Side-chain substitutions in a minibinder against L-2-amino-thiazoline-4-carboxylic acid hydrolase

The target was L-2-amino-thiazoline-4-carboxylic acid hydrolase.

Target sequence: MRTEVLEGGMISCTEFIWAYNELFKFLHGRHGKEAVQELWKGISEEFLGNLDELVREKGIDGMREYWTHTLTEEGADYVMTVKEDAFYIDMHRCPSVALISEGPSSKYPHYCEHCAWLYPPLLEKSGFEAHMHIIDPERGECRLSVYRRCPRAGS

Starting binder sequence: NRYAAMFAALARLMVRILTGGDEEIVERVFRYLNERSLQVLARRLNRYFERVAEETGSPMPPSEEAEEAFLELLLDFSEELKRANQ

Predicted starting complex, target first:
């Protein structure tokens, strides 16, 4: 098989994830973790617009639609639980962490923290309570828990 | 594809952070980019990291020199795209 795939065509998930990881390590080493967090905040604001739109329009069904598409495309090992007033993703093997582990360079130690900067602020802006629990960052095991804010019953 | 858009946002934010918010440099780097050229840029960055790792033992050492080289790579690529447009 020739190397033509490497020169022309779409950016692969692998190419993106490797660059992503390297830039976090570099930025941390040059300007500290606060600069990495500034990058993560900007990423949340600038390229999660599709998630933001779906959640504003469809709430939990929007979350299901978004992550079913992206996690299936990335080949994630996960279980998604959808309830009327709650939404969960149990990530058993994060595809990003898997790809980095298979690659030529070490994982940024705080890599999994970027998810906690990306998703909860966006979801909370739309009226949900959200928590990202990092269970095993070396394996890429985590849990996203989202709850609909519930006013007092009978109000 | 969505990775090209995600990479464009990432690269733009990196340049903004590294240059202290110099919007002229940000505009200069990204004026000629499109989806295909972003794919080429991503591959060049990955190859750059691999080469540096082979030469220094670290794919991106956190030094002022490496930061300048990173920005120079992006600016040189932008100039290449400008020439290709003309």
């Amino acid at each position: 098989m020739r190397t033509e795939v490497l020169e022309g065509g779409m950016i692969s998930c692998t190419e993106f994830i490797w660059a992503y990881n390297e830039l976090f390590k570099f930025l941390h080493g040059r300007h500290g973790k606060e600069a990495v967090q500034e990058l993560w905040k900007g990423i949340s604001e600038e390229f999660l617009g599709n998630l933001d739109e779906l959640v504003r329009e469809k709430g939990i069904d929007g979350m299901r639609e978004y992550w079913t598409h992206t996690l299936t495309e990335e080949g994630a090992d996960y279980v998604m639980t959808v309830k009327e007033d709650a939404f969960y993703i149990d990530m058993h093997r994060c595809p990003s962490v898997a790809l980095i582990s298979e690659g030529p360079s070490s994982k940024y130690p705080h890599y999994c923290e970027h998810c906690a900067w990306l998703y909860p602020p966006l979801l909370e802006k739309s009226g949900f309570e959200a928590h990202m629990h990092i269970i095993d960052p070396e394996r890429g095991e985590c849990r996203l828990s989202v709850y609909r804010r519930c006013p007092r019953a009978g109000s | 594809n969505r990775y090209a858009a995600m990479f464009a946002a990432l690269a733009r934010l990196m340049v903004r952070i590294l240059t202290g918010g110099d919007e002229e440099i940000v505009e200069r780097v990204f004026r000629y980019l499109n989806e295909r050229s972003l794919q080429v840029l991503a591959r060049r960055l990955n190859r750059y990291f691999e080469r540096v790792a082979e030469e220094t033992g670290s794919p991106m050492p956190p030094s002022e020199e490496a930061e300048e080289a990173f920005l120079e790579l992006l600016l040189d690529f932008s100039e290449e795209l400008k020439r290709a447009n003309q």

Every structure here was computed, and every binding outcome was predicted from those models rather than measured.

The first candidate made two substitutions in the binder, Asn46Tyr + Pro62Tyr. Asn46, in helix 3, had only grazed the target's Glu15 and Ala19, while Pro62, in a loop, lay against the target's Gly29. The pair ranked higher than the start and became the best design so far. Tyr46 hydrogen-bonded to the target's Glu15 and met Trp18, Ala19 and Pro104, and Tyr62 spread across the target's Phe26, Gly29 and Arg30. The rings may have helped by covering more surface, but the binder also shifted as a whole, and neither could take the credit alone.

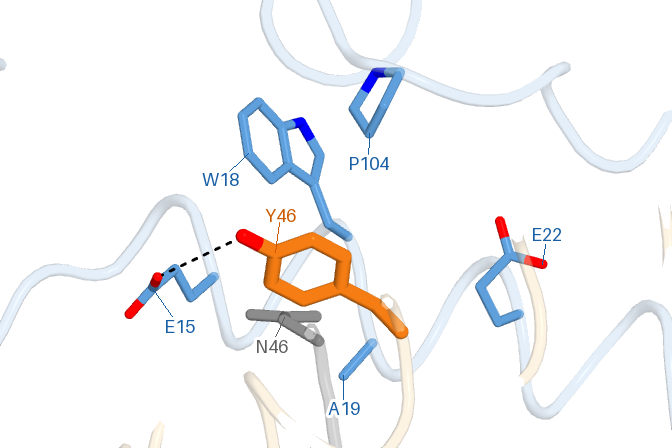
Asn46Tyr, with the old side chain in gray, the new one in orange, and the target's Glu15, Trp18, Ala19, Glu22 and Pro104 in blue. Dashes in these pictures mark polar contacts in a single prediction; the text counts only contacts that most of the models share.

Next came Leu10Ala in helix 1, where the leucine had touched the target's Tyr20, Phe24, Leu39 and Ile43. The modelled interaction got stronger, and the substitution was kept. Alanine reached only Tyr20 and Ile43, but the binder's Arg2 gained a hydrogen bond to target Tyr119, and its Arg16 a salt bridge to target Glu46. Although some other contacts were lost, the smaller side chain probably let the helix settle more comfortably.

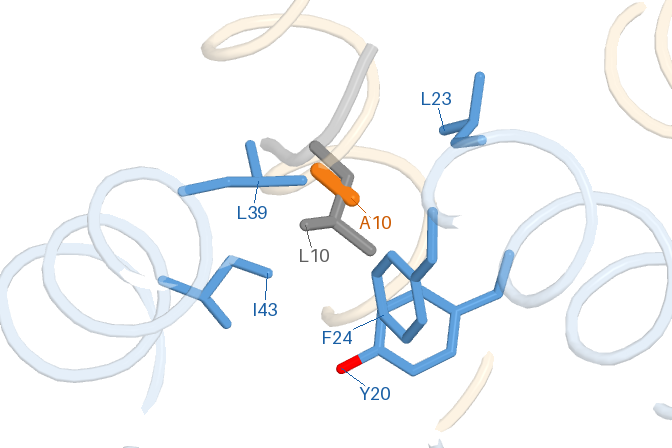
Leu10Ala beside the target's Tyr20, Leu23, Phe24, Leu39 and Ile43.

Arg36Ile changed a helix 3 residue that had no lasting contact with the target. It ranked about level with the best design so far and was set aside. Isoleucine also stayed clear of the target, which likely explained why removing the charge mattered so little.

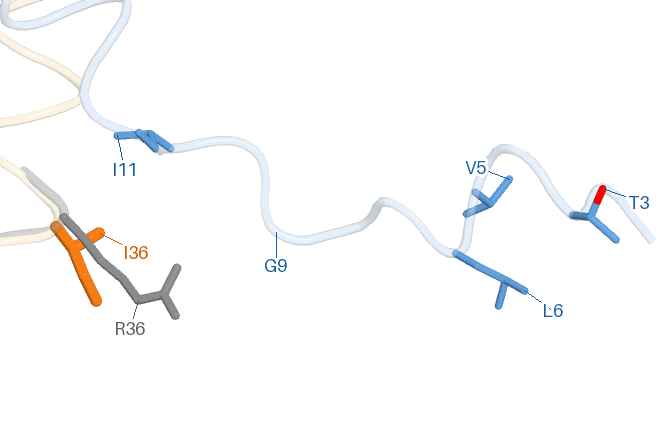
Arg36Ile, shown with the target's Thr3, Val5, Leu6, Gly9 and Ile11.

Asn1Ile + Phe7Trp + Val40Arg followed. Asn1, at the binder's tip, had brushed target Cys13, Phe7 in helix 1 had rested on target Phe16, Ala19 and Leu23, and Val40 in helix 3 had no consistent partner. This candidate ranked far lower and was dropped. Trp7 kept the phenylalanine's partners and added target Tyr20, while Ile1 and Arg40 made no stable contact. Elsewhere, the salt bridge to target Glu46 disappeared, as did contacts from binder Phe49 and Ala66. The larger ring may have wedged the surfaces apart, though the other two substitutions could have contributed.

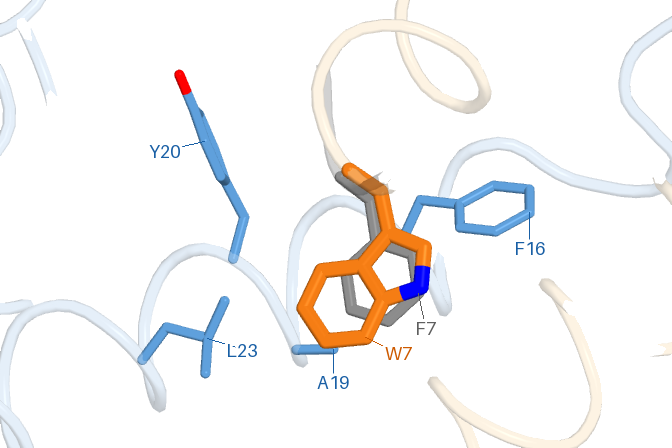
Phe7Trp among the target's Phe16, Ala19, Tyr20 and Leu23.

Tyr3Thr replaced a helix 1 tyrosine that touched the target's Cys13, Ile17 and Leu99 and hydrogen-bonded to its Glu74. The modelled interaction was essentially unchanged, and tyrosine stayed. Threonine held only Cys13 and Ile17, suggesting that the ring and its hydrogen bond added little overall.

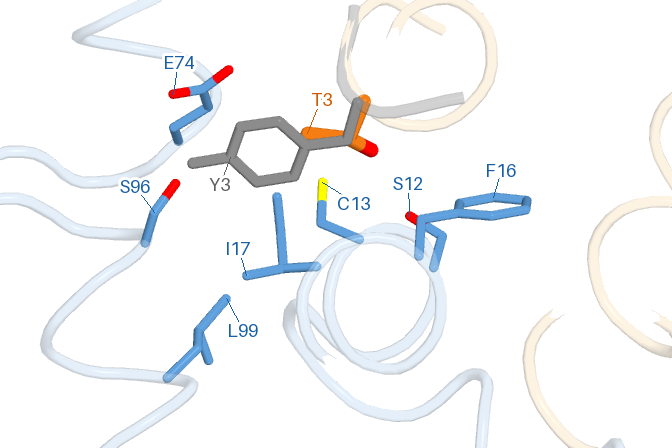
Tyr3Thr with target residues including Cys13, Ile17, Glu74 and Leu99.

In helix 3, Ala42Leu enlarged a residue that sat against the target's Phe16. It was expected to hurt and was not kept. Leucine met the target's Ile11, Glu15 and Ala19 instead, and the start of helix 1 changed partners, with binder Arg2 losing its hydrogen bond to target Tyr119. A branched, nonpolar side chain may have fitted awkwardly beside the charged Glu15 and nudged the neighboring helix.

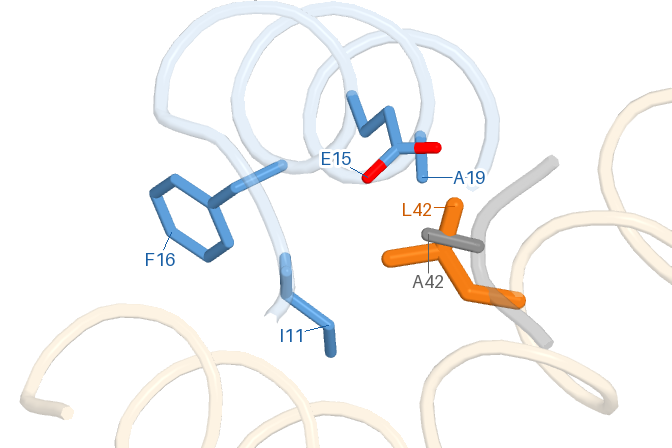
Ala42Leu next to the target's Ile11, Glu15, Phe16 and Ala19.

Phe7Glu put an acid in place of the helix 1 ring that lay on the target's Phe16, Ala19 and Leu23. It ranked far lower, so phenylalanine remained. The binder could not be placed reliably, leaving no new contacts to read. The likely cause was the loss of a hydrophobic anchor, together with the cost of pulling a charge out of water onto a nonpolar patch.

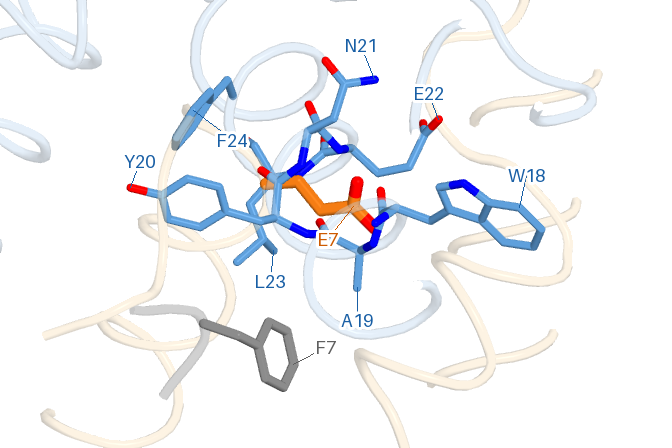
Phe7Glu laid onto the earlier design's pose, with target residues including Ala19, Tyr20 and Leu23.

Met6Gly + Glu67Leu altered two helices. Met6 in helix 1 had touched target Tyr20, and Glu67 in helix 4 had met target Phe26 and formed a salt bridge with target Arg30. The pair was expected to hurt badly and was discarded. No trustworthy arrangement of the complex emerged. Glycine tends to loosen a helix and leucine cannot form a salt bridge, so either or both could have been responsible.

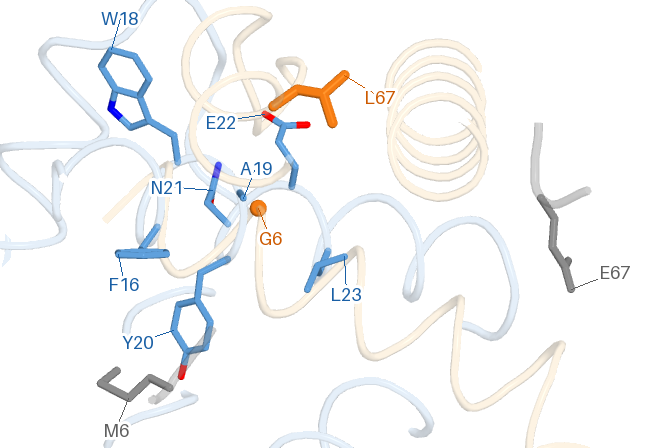
Met6Gly + Glu67Leu superimposed on the earlier design's pose, with target residues including Phe16, Tyr20 and Leu23.

Ala84Val lay near the end of helix 4, where alanine had no regular contact with the target. The ranking hardly moved, and the best design so far stood. Valine found no partner either, as might be expected away from the interface.

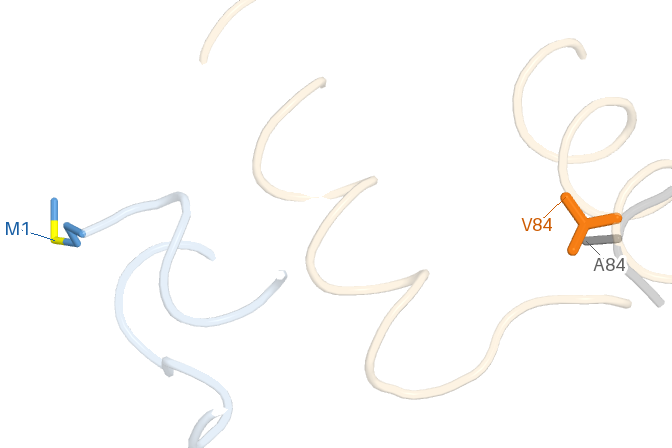
Ala84Val, shown with the target's Met1.

The next candidate was Tyr3His + Val40Ile + Met60Arg. Tyr3 had its hydrogen bond to target Glu74 and its nonpolar contacts nearby, Val40 had no steady partner, and the loop residue Met60 touched the target's Lys25, His28 and Tyr108. It ranked about the same and was not carried forward. His3 hydrogen-bonded to the target's Tyr20 and Glu74, while Ile40 and Arg60 did not engage. The methionine's contacts seemed dispensable, unless gains elsewhere masked their loss.

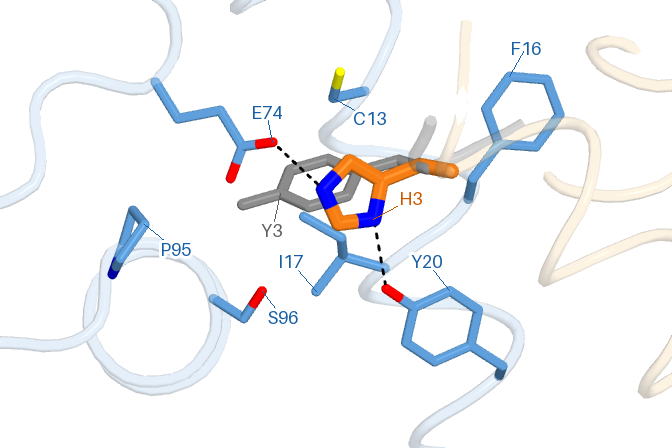
Tyr3His with target residues including Cys13, Phe16, Ile17, Tyr20 and Glu74.

Asn1Val + Ala42Leu + Pro61Lys came next. Asn1 had skimmed target Cys13, Ala42 had leaned on target Phe16, and the loop's Pro61 had lightly met target Lys25, Phe26 and Gly29. The modelled interaction got much weaker, and none of the three was retained. Leu42 touched the target's Glu15, Phe16 and Ala19, while Val1 and Lys61 held nothing steadily. The hydrogen bond to target Tyr119 and the salt bridge to target Glu46 were lost. Leu42 had already ranked lower alone, and changing the tip or removing a loop-stiffening proline may have added to the cost.

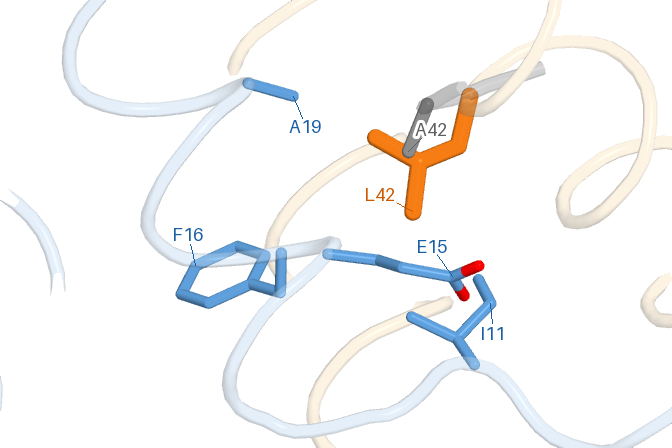
Ala42Leu in this candidate, beside the target's Ile11, Glu15, Phe16 and Ala19.

In Ala5Thr + Glu35Met + Leu38Val, the helix 1 alanine had just reached target Phe47, while in helix 3 Glu35 grazed target Phe16 and Leu38 rested against it. The set was expected neither to help nor to hurt, and was left behind. Thr5 still only brushed Phe47, Val38 kept Phe16, and Met35 had no lasting contact. These positions appeared tolerant, perhaps because their contacts changed so little.

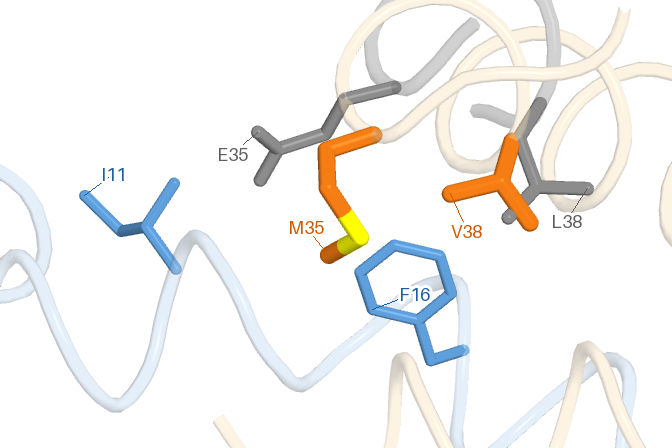
Leu38Val and Glu35Met near the target's Ile11 and Phe16.

Ala11Leu + Leu13Gln + Tyr46Asn combined two helix 1 substitutions with a return to asparagine in helix 3. On the target, Ala11 had grazed Leu23, Leu13 had touched Leu39, Gly42, Ile43 and Glu46, and Tyr46 had covered Trp18, Ala19 and Pro104. This candidate ranked higher and became the best design so far. Leu11 made fuller contact with Leu23, Gln13 hydrogen-bonded to target Glu46, and Asn46 hydrogen-bonded to the target backbone at Glu15 and Ala19. Better-matched polar groups plausibly helped, though no substitution was isolated. The result also showed that a high ranking did not require tyrosine at binder position 46.

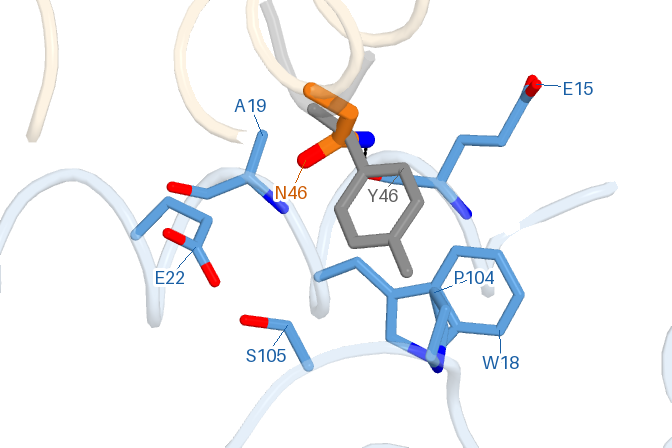
Tyr46Asn with target residues including Glu15, Trp18, Ala19 and Pro104.

Tyr3Lys + Ile17Leu changed both ends of helix 1. Tyr3 still hydrogen-bonded to target Glu74, and the binder's Ile17 touched the target's Leu27, Glu38 and Leu39. The ranking stayed about level, and the pair was not adopted. Lys3 formed a salt bridge with Glu74, and Leu17 kept Glu38 and Leu39. Each probably did much the same job as the residue it replaced.

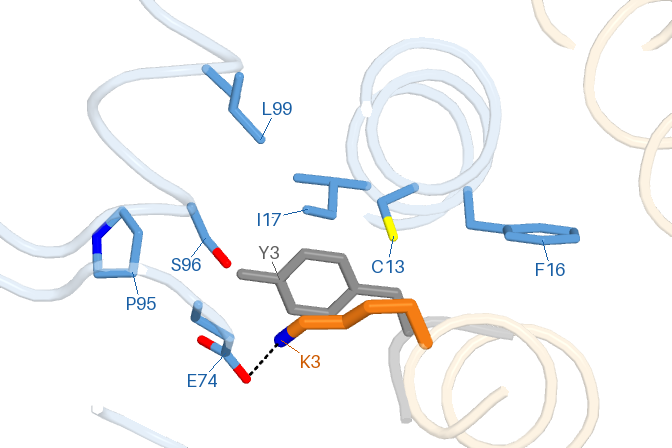
Tyr3Lys with target residues including Cys13, Phe16, Ile17 and Glu74.

Also in helix 1, Met6Gln + Leu11Ala replaced a methionine lying against target Tyr20 and Phe47 and the leucine on target Leu23. The modelled interaction held roughly steady, and the best design so far was unchanged. Gln6 kept both aromatic partners and added a hydrogen bond to Tyr20, while Ala11 scarcely reached Leu23. This hinted that Leu11 had contributed little, although glutamine could have offset its loss.

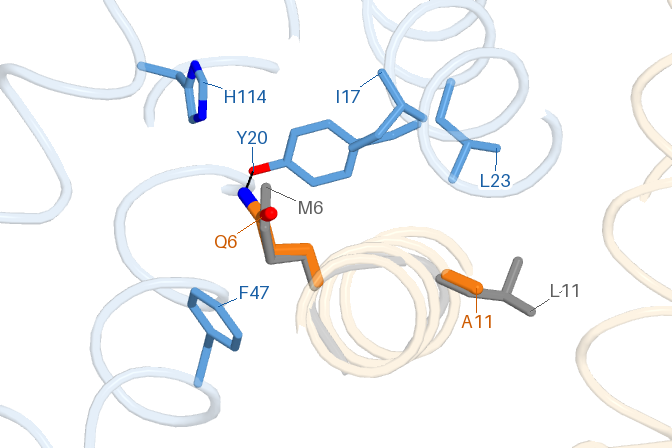
Met6Gln + Leu11Ala with the target's Ile17, Tyr20, Leu23, Phe47 and His114.

Leu38Ile + Ala42Arg + Met60Asp changed two helix 3 residues touching target Phe16, along with the loop methionine that met target Lys25, His28 and Tyr108. It ranked about the same and was not kept. Ile38 held Phe16, and Asp60 lost steady contact. Arg42 touched target Phe16 and Ala19 and formed a salt bridge with target Glu15, while binder Arg43 lost its own. Size alone therefore seemed not to be the trouble with Leu42, since a flexible side chain able to pair with Glu15 was tolerated in this combination.

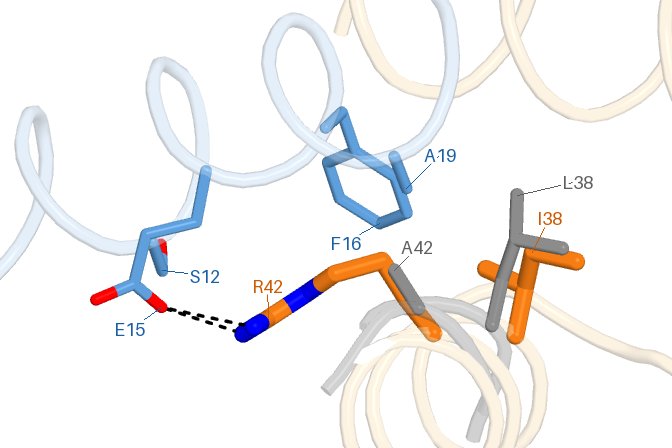
Ala42Arg and Leu38Ile beside the target's Ser12, Glu15, Phe16 and Ala19.

The best design overall came from the Ala11Leu + Leu13Gln + Tyr46Asn candidate. It differed from the start by Leu10Ala + Ala11Leu + Leu13Gln + Pro62Tyr, ranked far higher than the start, and had a confidently predicted interface.

Final binder sequence: NRYAAMFAAALRQMVRILTGGDEEIVERVFRYLNERSLQVLARRLNRYFERVAEETGSPMPYSEEAEEAFLELLLDFSEELKRANQ

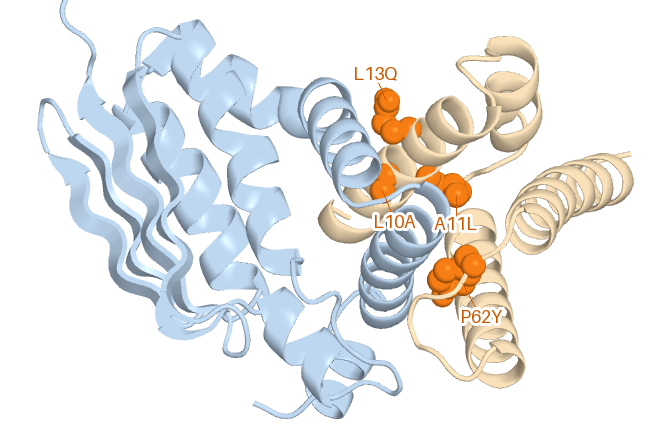
The whole final complex, with the target in pale blue, the binder in pale orange and the side chains that differ from the start as orange spheres.

Taken together, the predictions favored a binder whose helix 1 fitted closely against the target's nonpolar surface. That meant phenylalanine at position 7, on target Phe16, Ala19 and Leu23, and a small alanine at position 10, facing target Tyr20 and Ile43. Polar partners surrounded this center in the best model: binder Arg2 with target Tyr66, Glu74 and Tyr119, binder Gln13 with target Glu46, binder Arg43 and Asn46 around target Glu15, and binder Glu67 with target Arg30 and His31. Gln13 and the loop's Tyr62, which lay over target Gly29 and Arg30, were favored only as parts of combinations. Binder position 3 accepted varied side chains, position 6 took methionine or glutamine, and positions 36, 38, 60 and 84 seemed forgiving.

The predictions argued most directly against an acid at binder position 7 and leucine at position 42. Tryptophan at 7, glycine at 6, leucine at 67, arginine at 40, lysine at 61 and nonpolar replacements for Asn1 appeared only in combinations that ranked far lower, so each remained suspect without being singled out. Above all, the models favored side chains whose shape and polarity suited their patch of the target, even when a larger one would have touched more of it.